A lone phenylalanine, on a strand flanked by helices and loops, is the landmark of this binding site on a cupin type-2 domain-containing protein from Myxococcia. The binder is a helical miniprotein of 72 residues. Every structure and outcome here is computed, and nothing has been measured in a laboratory.

Target sequence: MAESPHVFIYDQLEWDDPLSALDPDKRPPMQLVDQARKLGAKRKKIVRGEGGFFMNRSVMEKGFRVPTHSHDHDELIVVITGSCKFDAGIGDLEAGDSIVIHGGTSYGFTCGDEGMDFLTIRMGEARVALAEQDEGG

Starting binder: QSVEAIMDEMMSAGIPQDIQMLFFALVNAIQKAAEDADDDDDDDSKKEAREMAKMLDRWLKKNKDDFRKLRQ

In silico complex, binder last:
């Protein structure tokens, strides 16, 4: 059967509670949580797998640092407002710019003087399920 | 052990996607505190930043097996 179009109304979606993925007894000490809440970084889950799309909107304040890390999936980042500088001379992004980070590639960035408002997009839950066999231990 | 060294070790171990944003916020707060302590040359603040980094490291290690279940 054909699926009807689904409109996601941005202002009706809730910002993530940063602790929501954790049961209360698995959460970090409140000393750490209180420090993290003072930083202006928040995320909104917009598309949660429908049609194979996962899309988040993230808003980070001036100077916010995303440390070097990697994902097991390809990720597309699209800058809506503001700017960032990627590590290792990869490049600077401004509003309207985008970058594809392939799975397994390490990356990090620092937000510019106006912070950054951006989308992160990835494809397909099936690829994540296949990756569970490769970690061992 | 410096804050930078503690953080590098944690990043090499991998972070589950479900807690990624929380983890980045925690790392950012600790690194900012360490940078401010160095800029002020304040030994008490430097010690506090190191203790927060160790606290984050212990939390991740304590929950390592549970975090693997989250990803699967």

## Trial 1: position 52

Problem. Does arginine in place of the binder's Met52 sacrifice binding strength?

Solution. No, predicted strength is preserved. Methionine, on helix 3, rests against the target's Leu32 and Gln35. Arginine's long stem does likewise and its tip hydrogen-bonds to Gln35, but contacts lost elsewhere may offset that gain. Methionine stays.

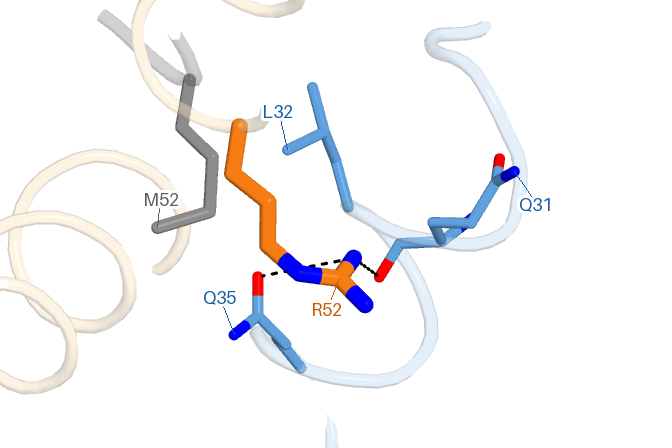
Arginine in place of Met52 near target Gln31, Leu32 and Gln35, with the old side chain gray, the new one orange and the target blue. Here and below, any dashes link polar atoms that lie close in one sampled model; the text follows the consensus of the predictions, so the two can differ.

## Trial 2: position 26

Problem. Is the effect of arginine in place of Leu26 positive, negative or null?

Solution. Strongly negative for predicted affinity, so leucine stays. From helix 2 it touches the target's Leu32 and Ala36. The variant cannot be placed reliably, but a charge probably suits this nonpolar patch poorly.

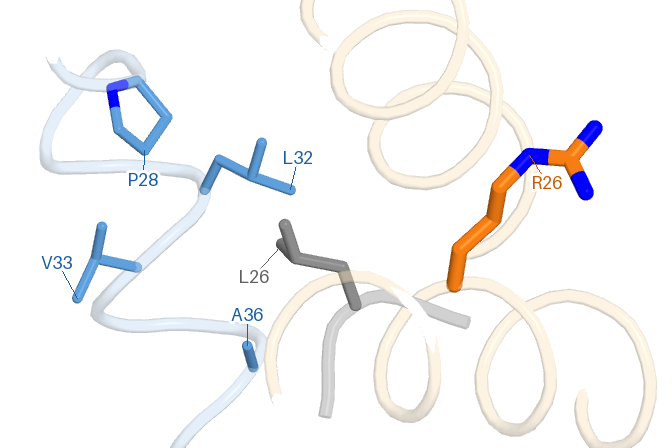
Arginine in place of Leu26, with target Pro28, Leu32, Val33 and Ala36.

## Trial 3: position 72

Problem. Would a variant with glutamate in place of Gln72 bind less well than the best design so far?

Solution. No, it is predicted to bind about as well. The terminal glutamine touches the target's Glu132, while glutamate finds no lasting partner. That contact seems dispensable, and the design is unchanged.

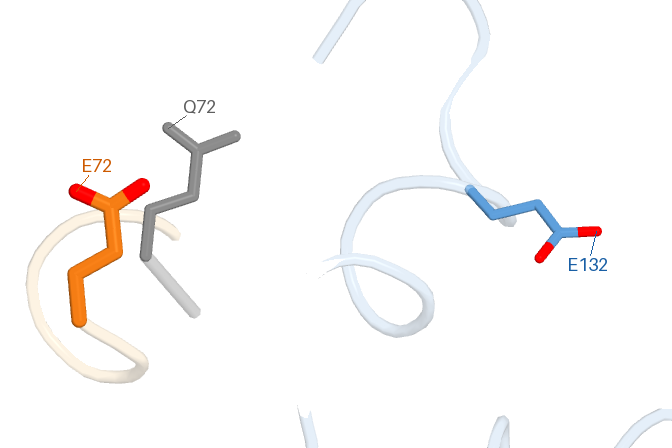
Glutamate in place of Gln72, with target Glu132.

## Trial 4: position 21

Problem. What is the verdict on tyrosine in place of Met21?

Solution. Neutral for predicted binding. Methionine, on helix 2, lies against the target's Ala41, Lys42, Arg43 and Met60. Tyrosine keeps these and hydrogen-bonds to Ser58, while the binder's Phe67 loses target Leu22. The ring fits without net benefit and is not adopted.

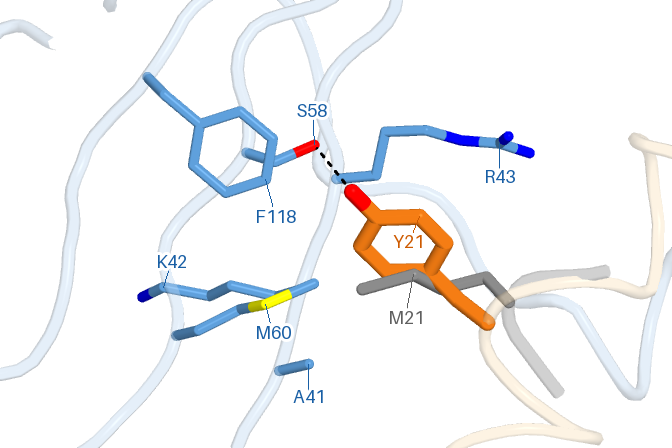
Tyrosine in place of Met21, with target Ala41, Lys42, Arg43, Ser58 and Met60.

## Trial 5: position 59

Problem. With valine in place of Trp59, does the binder hold the target more or less avidly?

Solution. About equally avidly, in the prediction. Tryptophan, on helix 3, covers the target's Leu22, Arg27, Pro28 and Pro29 and hydrogen-bonds to the backbone of Lys26 and Arg27. Valine reaches only Pro28. New contacts, including binder Lys62 with target Lys26, may compensate, though the tolerance is surprising. Tryptophan stays.

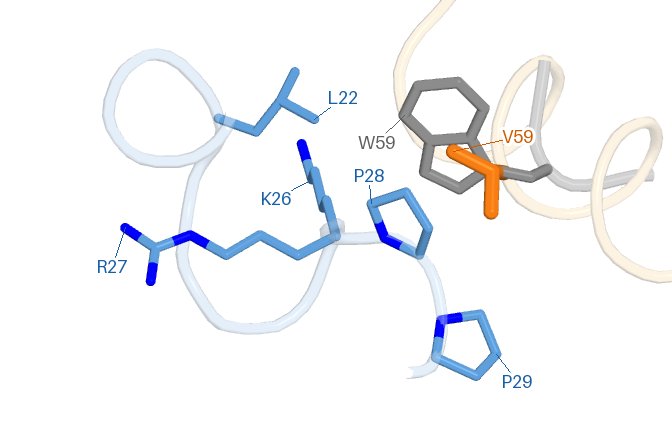
Valine in place of Trp59, with target Leu22, Lys26, Arg27, Pro28 and Pro29.

## Trial 6: position 71

Problem. Is binding gained or reduced with glutamate in place of Arg71?

Solution. Neither; predicted binding is essentially unchanged. Reversing the charge removes a salt bridge to the target's Glu135. Both partners lie near chain ends, where mobility probably makes the pairing worth little. Arginine stays.

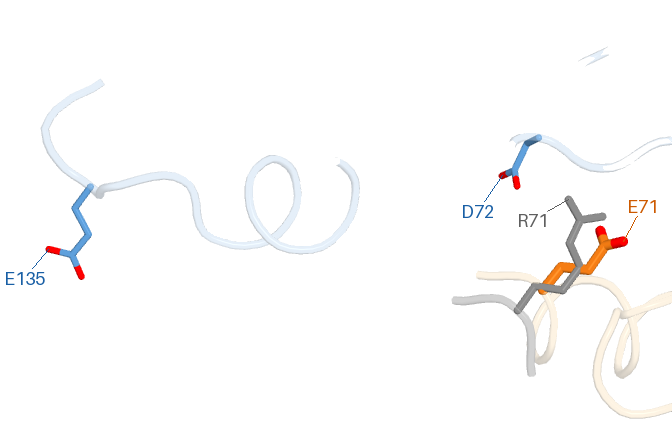
Glutamate in place of Arg71, with target Asp72 and Glu135.

## Trial 7: position 72

Problem. Does tyrosine in place of Gln72 sacrifice binding strength?

Solution. No, modelled strength holds. Tyrosine gives up the target's Glu132 and only grazes Glu125 and Arg127. The binder's tail again appears to contribute little, and glutamine remains.

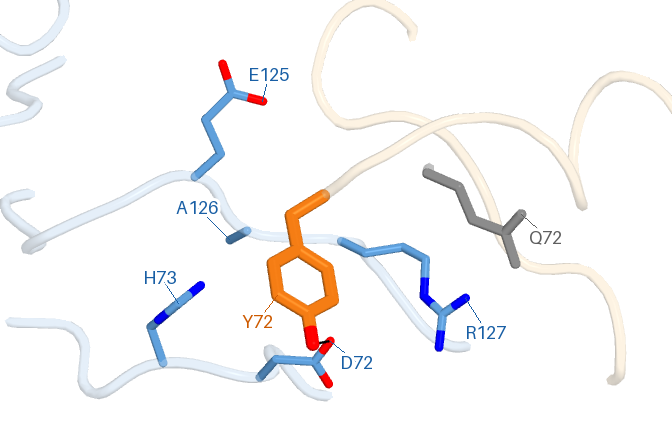
Tyrosine in place of Gln72, the old binder laid onto the new pose, with target Glu125, Ala126 and Arg127.

## Trial 8: position 21

Problem. Is the effect of tryptophan in place of Met21 positive, negative or null?

Solution. Positive for predicted affinity, and the mutation is carried forward. Tryptophan keeps the target's Lys42 and Arg43, trading Ala41 and Met60 for Pro18. The binder's Asp18 also gains a salt bridge to Arg43. Since tyrosine is neutral, aromatic character alone is insufficient; the broader ring's reach to the proline may matter.

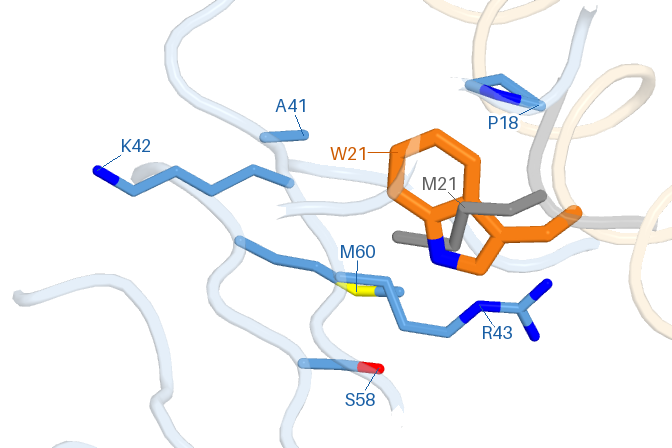
Tryptophan in place of Met21, with target Pro18, Ala41, Lys42, Arg43 and Met60.

## Trial 9: position 29

Problem. Would a variant with glycine in place of Ala29 bind less well?

Solution. No, it is predicted to bind better and becomes the best design so far. Alanine, on helix 2, meets the target's Gln35, Ala36 and Leu39. Glycine instead makes a backbone hydrogen bond to Gln35, and the binder's Ala33, Glu48 and Met52 gain contacts on the same target helix. Removing the methyl group probably lets the helices settle closer.

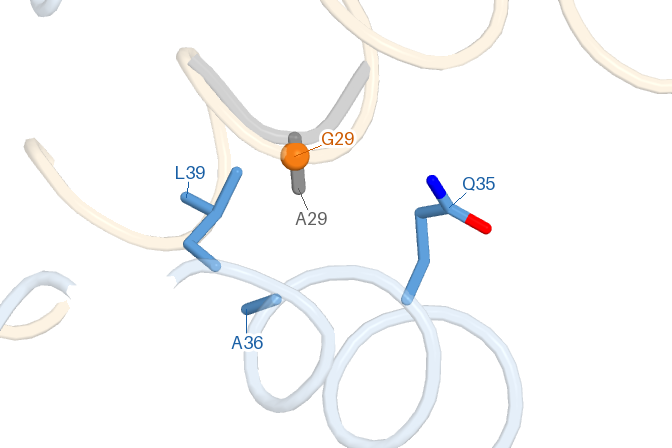
Glycine in place of Ala29, with target Gln35, Ala36 and Leu39.

## Trial 10: position 55

Problem. What is the verdict on tyrosine in place of Met55?

Solution. Highly detrimental to predicted binding, so methionine stays. From helix 3 it touches the target's Pro29, Gln31 and Leu32. Tyrosine loses Pro29, and binder Glu48 loses its hydrogen bond to Gln31. A rigid ring may fit poorly where a flexible chain can adapt.

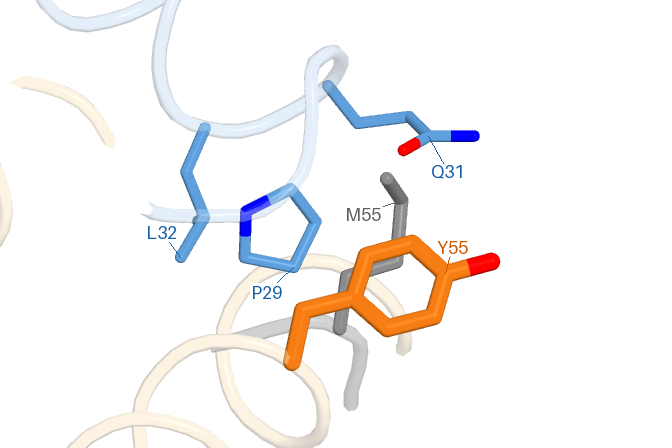
Tyrosine in place of Met55, with target Pro29, Gln31 and Leu32.

## Trial 11: position 56

Problem. Does phenylalanine in place of Leu56 make binding more or less avid?

Solution. More avid, by prediction, and the mutation is kept. Both side chains reach from helix 3 to the target's Leu32, so the contacts do not explain the gain. The larger ring may fill the space more completely.

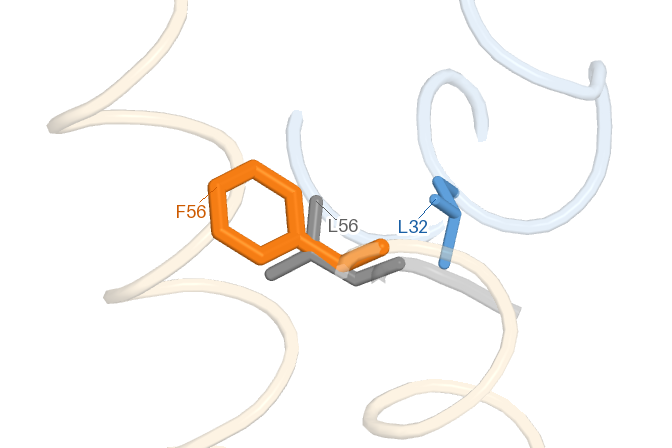
Phenylalanine in place of Leu56, with target Leu32.

## Trial 12: position 17

Problem. Is binding gained or reduced with glutamate in place of Gln17?

Solution. Neither, as modelled. Here glutamine, on helix 2, hydrogen-bonds to the target's Asn56 and, through its backbone, to Arg43. Glutamate keeps both and adds salt bridges to Arg43, Arg48 and Arg122. The cost of stripping water from the charges may cancel their attraction. Glutamine stays.

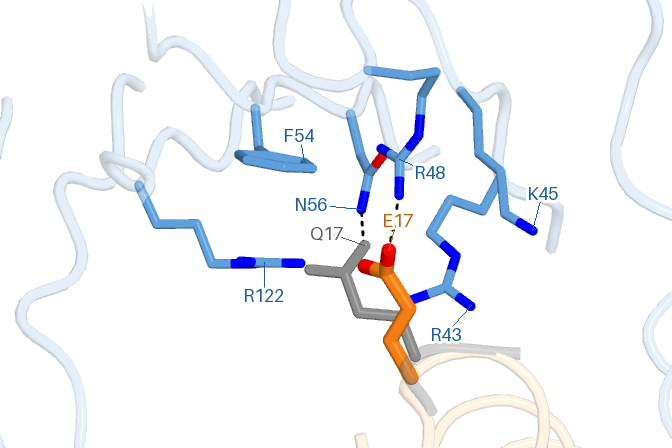
Glutamate in place of Gln17, with target Arg43, Arg48, Asn56 and Arg122.

## Trial 13: position 26

Problem. Does phenylalanine in place of Leu26 sacrifice binding strength?

Solution. Yes, predicted strength falls sharply, and leucine is retained. Leucine now touches the target's Pro28 and Leu32. The ring adds Val33 and Ala36, but the binder's Trp21, Glu48 and Trp59 each lose an interaction. As arginine also fares badly, this spot probably lacks room for a larger side chain.

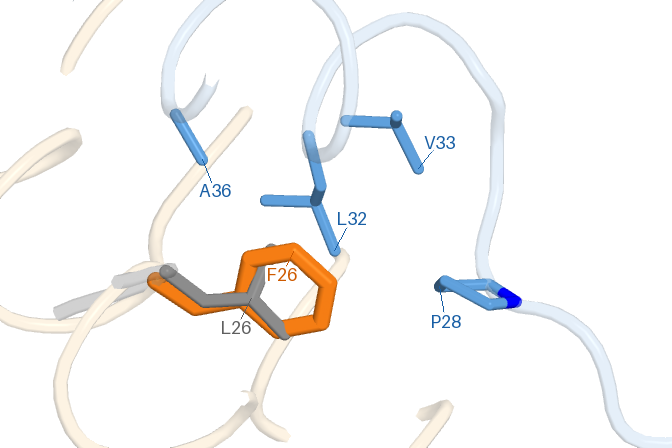
Phenylalanine in place of Leu26, with target Pro28, Leu32, Val33 and Ala36.

## Trial 14: position 52

Problem. Is the effect of leucine in place of Met52 positive, negative or null?

Solution. Positive for computed affinity, and leucine is carried forward. Both residues touch the target's Gln31, Leu32 and Gln35, and binder Glu48 even loses its bond to Gln31, so the contacts leave the gain unexplained. Leucine, less flexible than methionine or arginine, may pay less to settle into place.

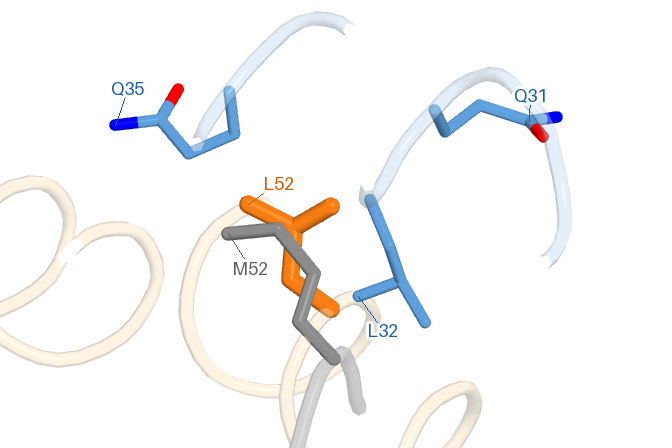
Leucine in place of Met52, with target Gln31, Leu32 and Gln35.

## Trial 15: position 32

Problem. Would a variant with arginine in place of the binder's Lys32 bind less well?

Solution. Yes, it is predicted to bind less well, so lysine stays. Both lean from helix 2 onto the target's Leu39. Arginine adds a salt bridge to Glu61 and a hydrogen bond to the Lys62 backbone, which look favorable and do not account for the decline.

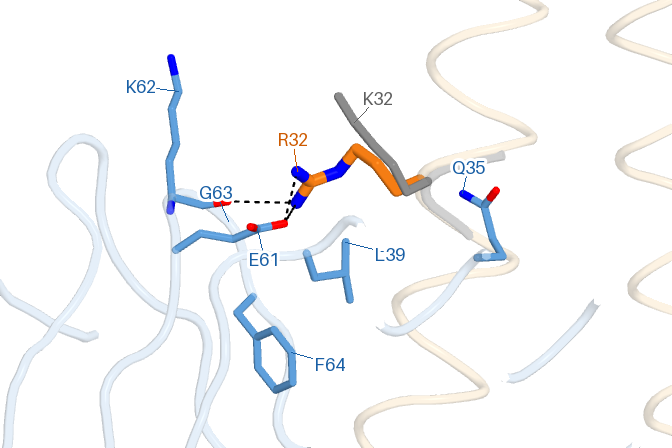
Arginine in place of Lys32, with target Leu39, Glu61 and Lys62.

## Trial 16: position 63

Problem. What is the verdict on aspartate in place of Asn63?

Solution. Severely detrimental in the prediction, and asparagine remains. Either residue, on helix 3, only brushes the target's Lys26. Far away, however, the binder's Met11 and Ala13 lose their hydrogen bonds to target Ser70, and Ala13 leaves His71. The new charge may shift the whole pose, though the local contacts do not show how.

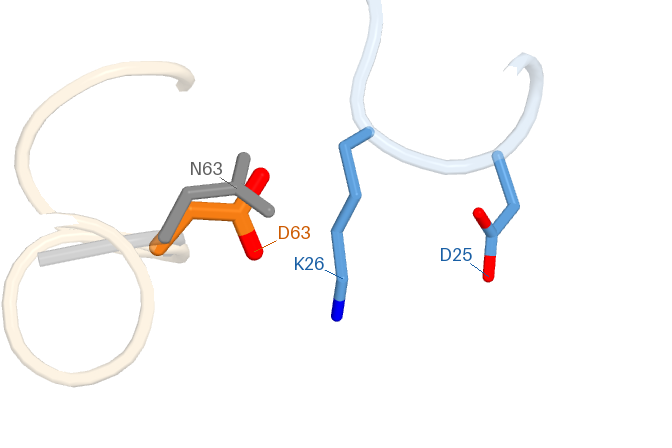
Aspartate in place of Asn63, with target Asp25 and Lys26.

## Trial 17: position 24

Problem. Does glutamine in place of Phe24 make binding more or less avid?

Solution. Less avid, as computed, so phenylalanine stays. Its ring extends from helix 2 to the target's Phe64, Val66, Pro67 and His69. Glutamine keeps only Val66 and Pro67, suggesting that ring-to-ring packing matters here. A new hydrogen bond from binder Gln17 to target His71 does not make up the loss.

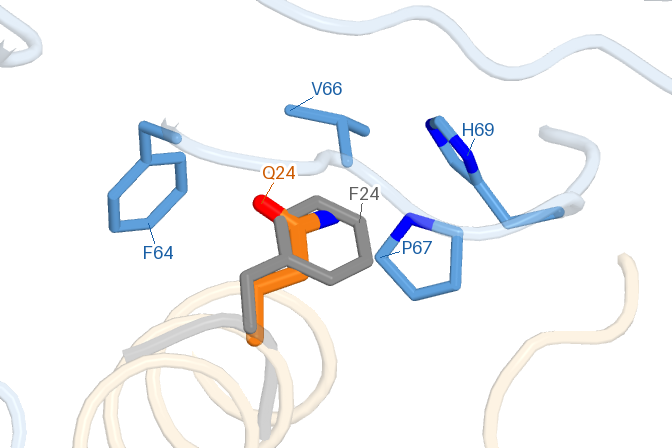
Glutamine in place of Phe24, with target Phe64, Val66, Pro67 and His69.

## Trial 18: position 25

Problem. Is binding gained or reduced with threonine in place of Ala25?

Solution. Neither; predicted binding stays level. Both residues, on helix 2, sit just within reach of the target's Ala36, Leu39 and Phe64. There seems to be room for threonine but no reward, and alanine remains.

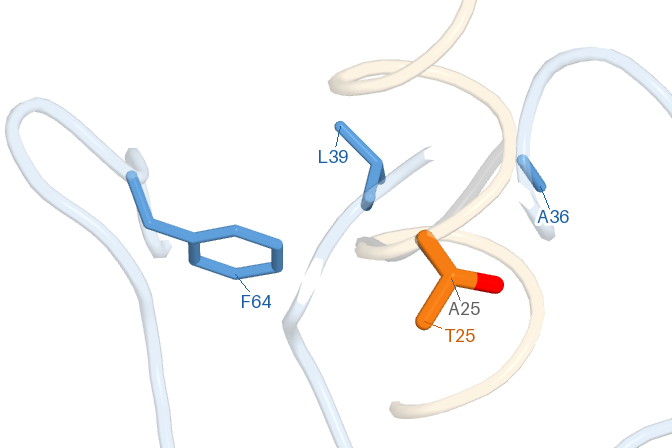
Threonine in place of Ala25, with target Ala36, Leu39 and Phe64.

## Trial 19: position 17

Problem. With Leu52 now present, does glutamate in place of Gln17 sacrifice binding strength?

Solution. Yes, predicted strength drops, and glutamine stays. In this design it touches the target's His71 and hydrogen-bonds to Glu75. Glutamate bonds to Asn56 and pairs with Arg122, but sits near the like charge of Glu75. Repulsion and the lost bond may explain why a mutation that is neutral in trial 12 costs something here.

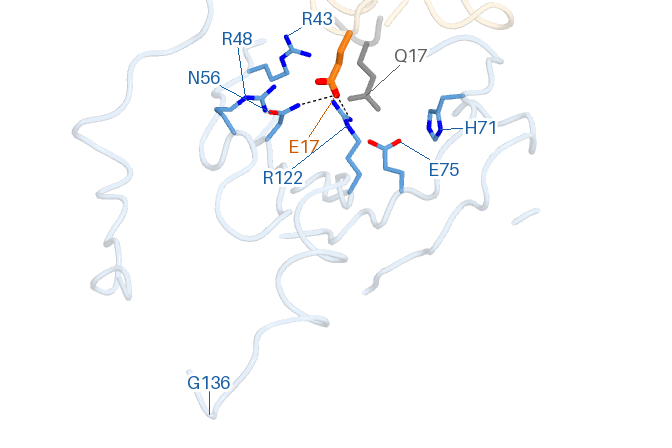
Glutamate in place of Gln17, with target Asn56, His71, Glu75 and Arg122.

## What the target wants

The best design overall comes from trial 14 and carries Trp21, Gly29, Leu52 and Phe56. It is predicted to bind far better than the starting design, with a confidently modelled interface.

Final binder: QSVEAIMDEMMSAGIPQDIQWLFFALVNGIQKAAEDADDDDDDDSKKEARELAKMFDRWLKKNKDDFRKLRQ

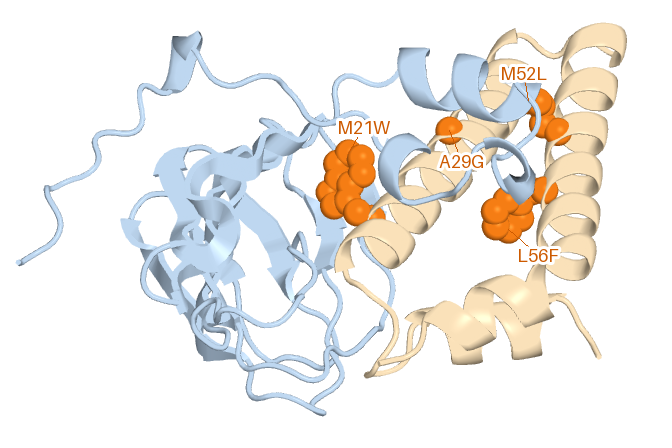
The final complex, with the target pale blue, the binder pale orange and the side chains that differ from the start as orange spheres.

The predictions favor a close, largely nonpolar fit around the target's Leu32, made by the binder's Leu26, Leu52, Met55 and Phe56, with glycine at 29 facing target Gln35. They also favor tryptophan at 21 against target Pro18, Lys42 and Arg43, and phenylalanine at 24 against target Phe64 and His69. Binder Trp59 makes broad contact yet tolerates replacement by valine, and positions 71 and 72 appear to matter little.

The changes to avoid, by the same predictions, are larger side chains at 26, tyrosine at 55, glutamine at 24, arginine at 32 and acidic residues at 17 or 63. Added salt bridges and hydrogen bonds do not reliably improve predicted binding to this target, which seems chiefly to reward side chains of well-matched size and shape.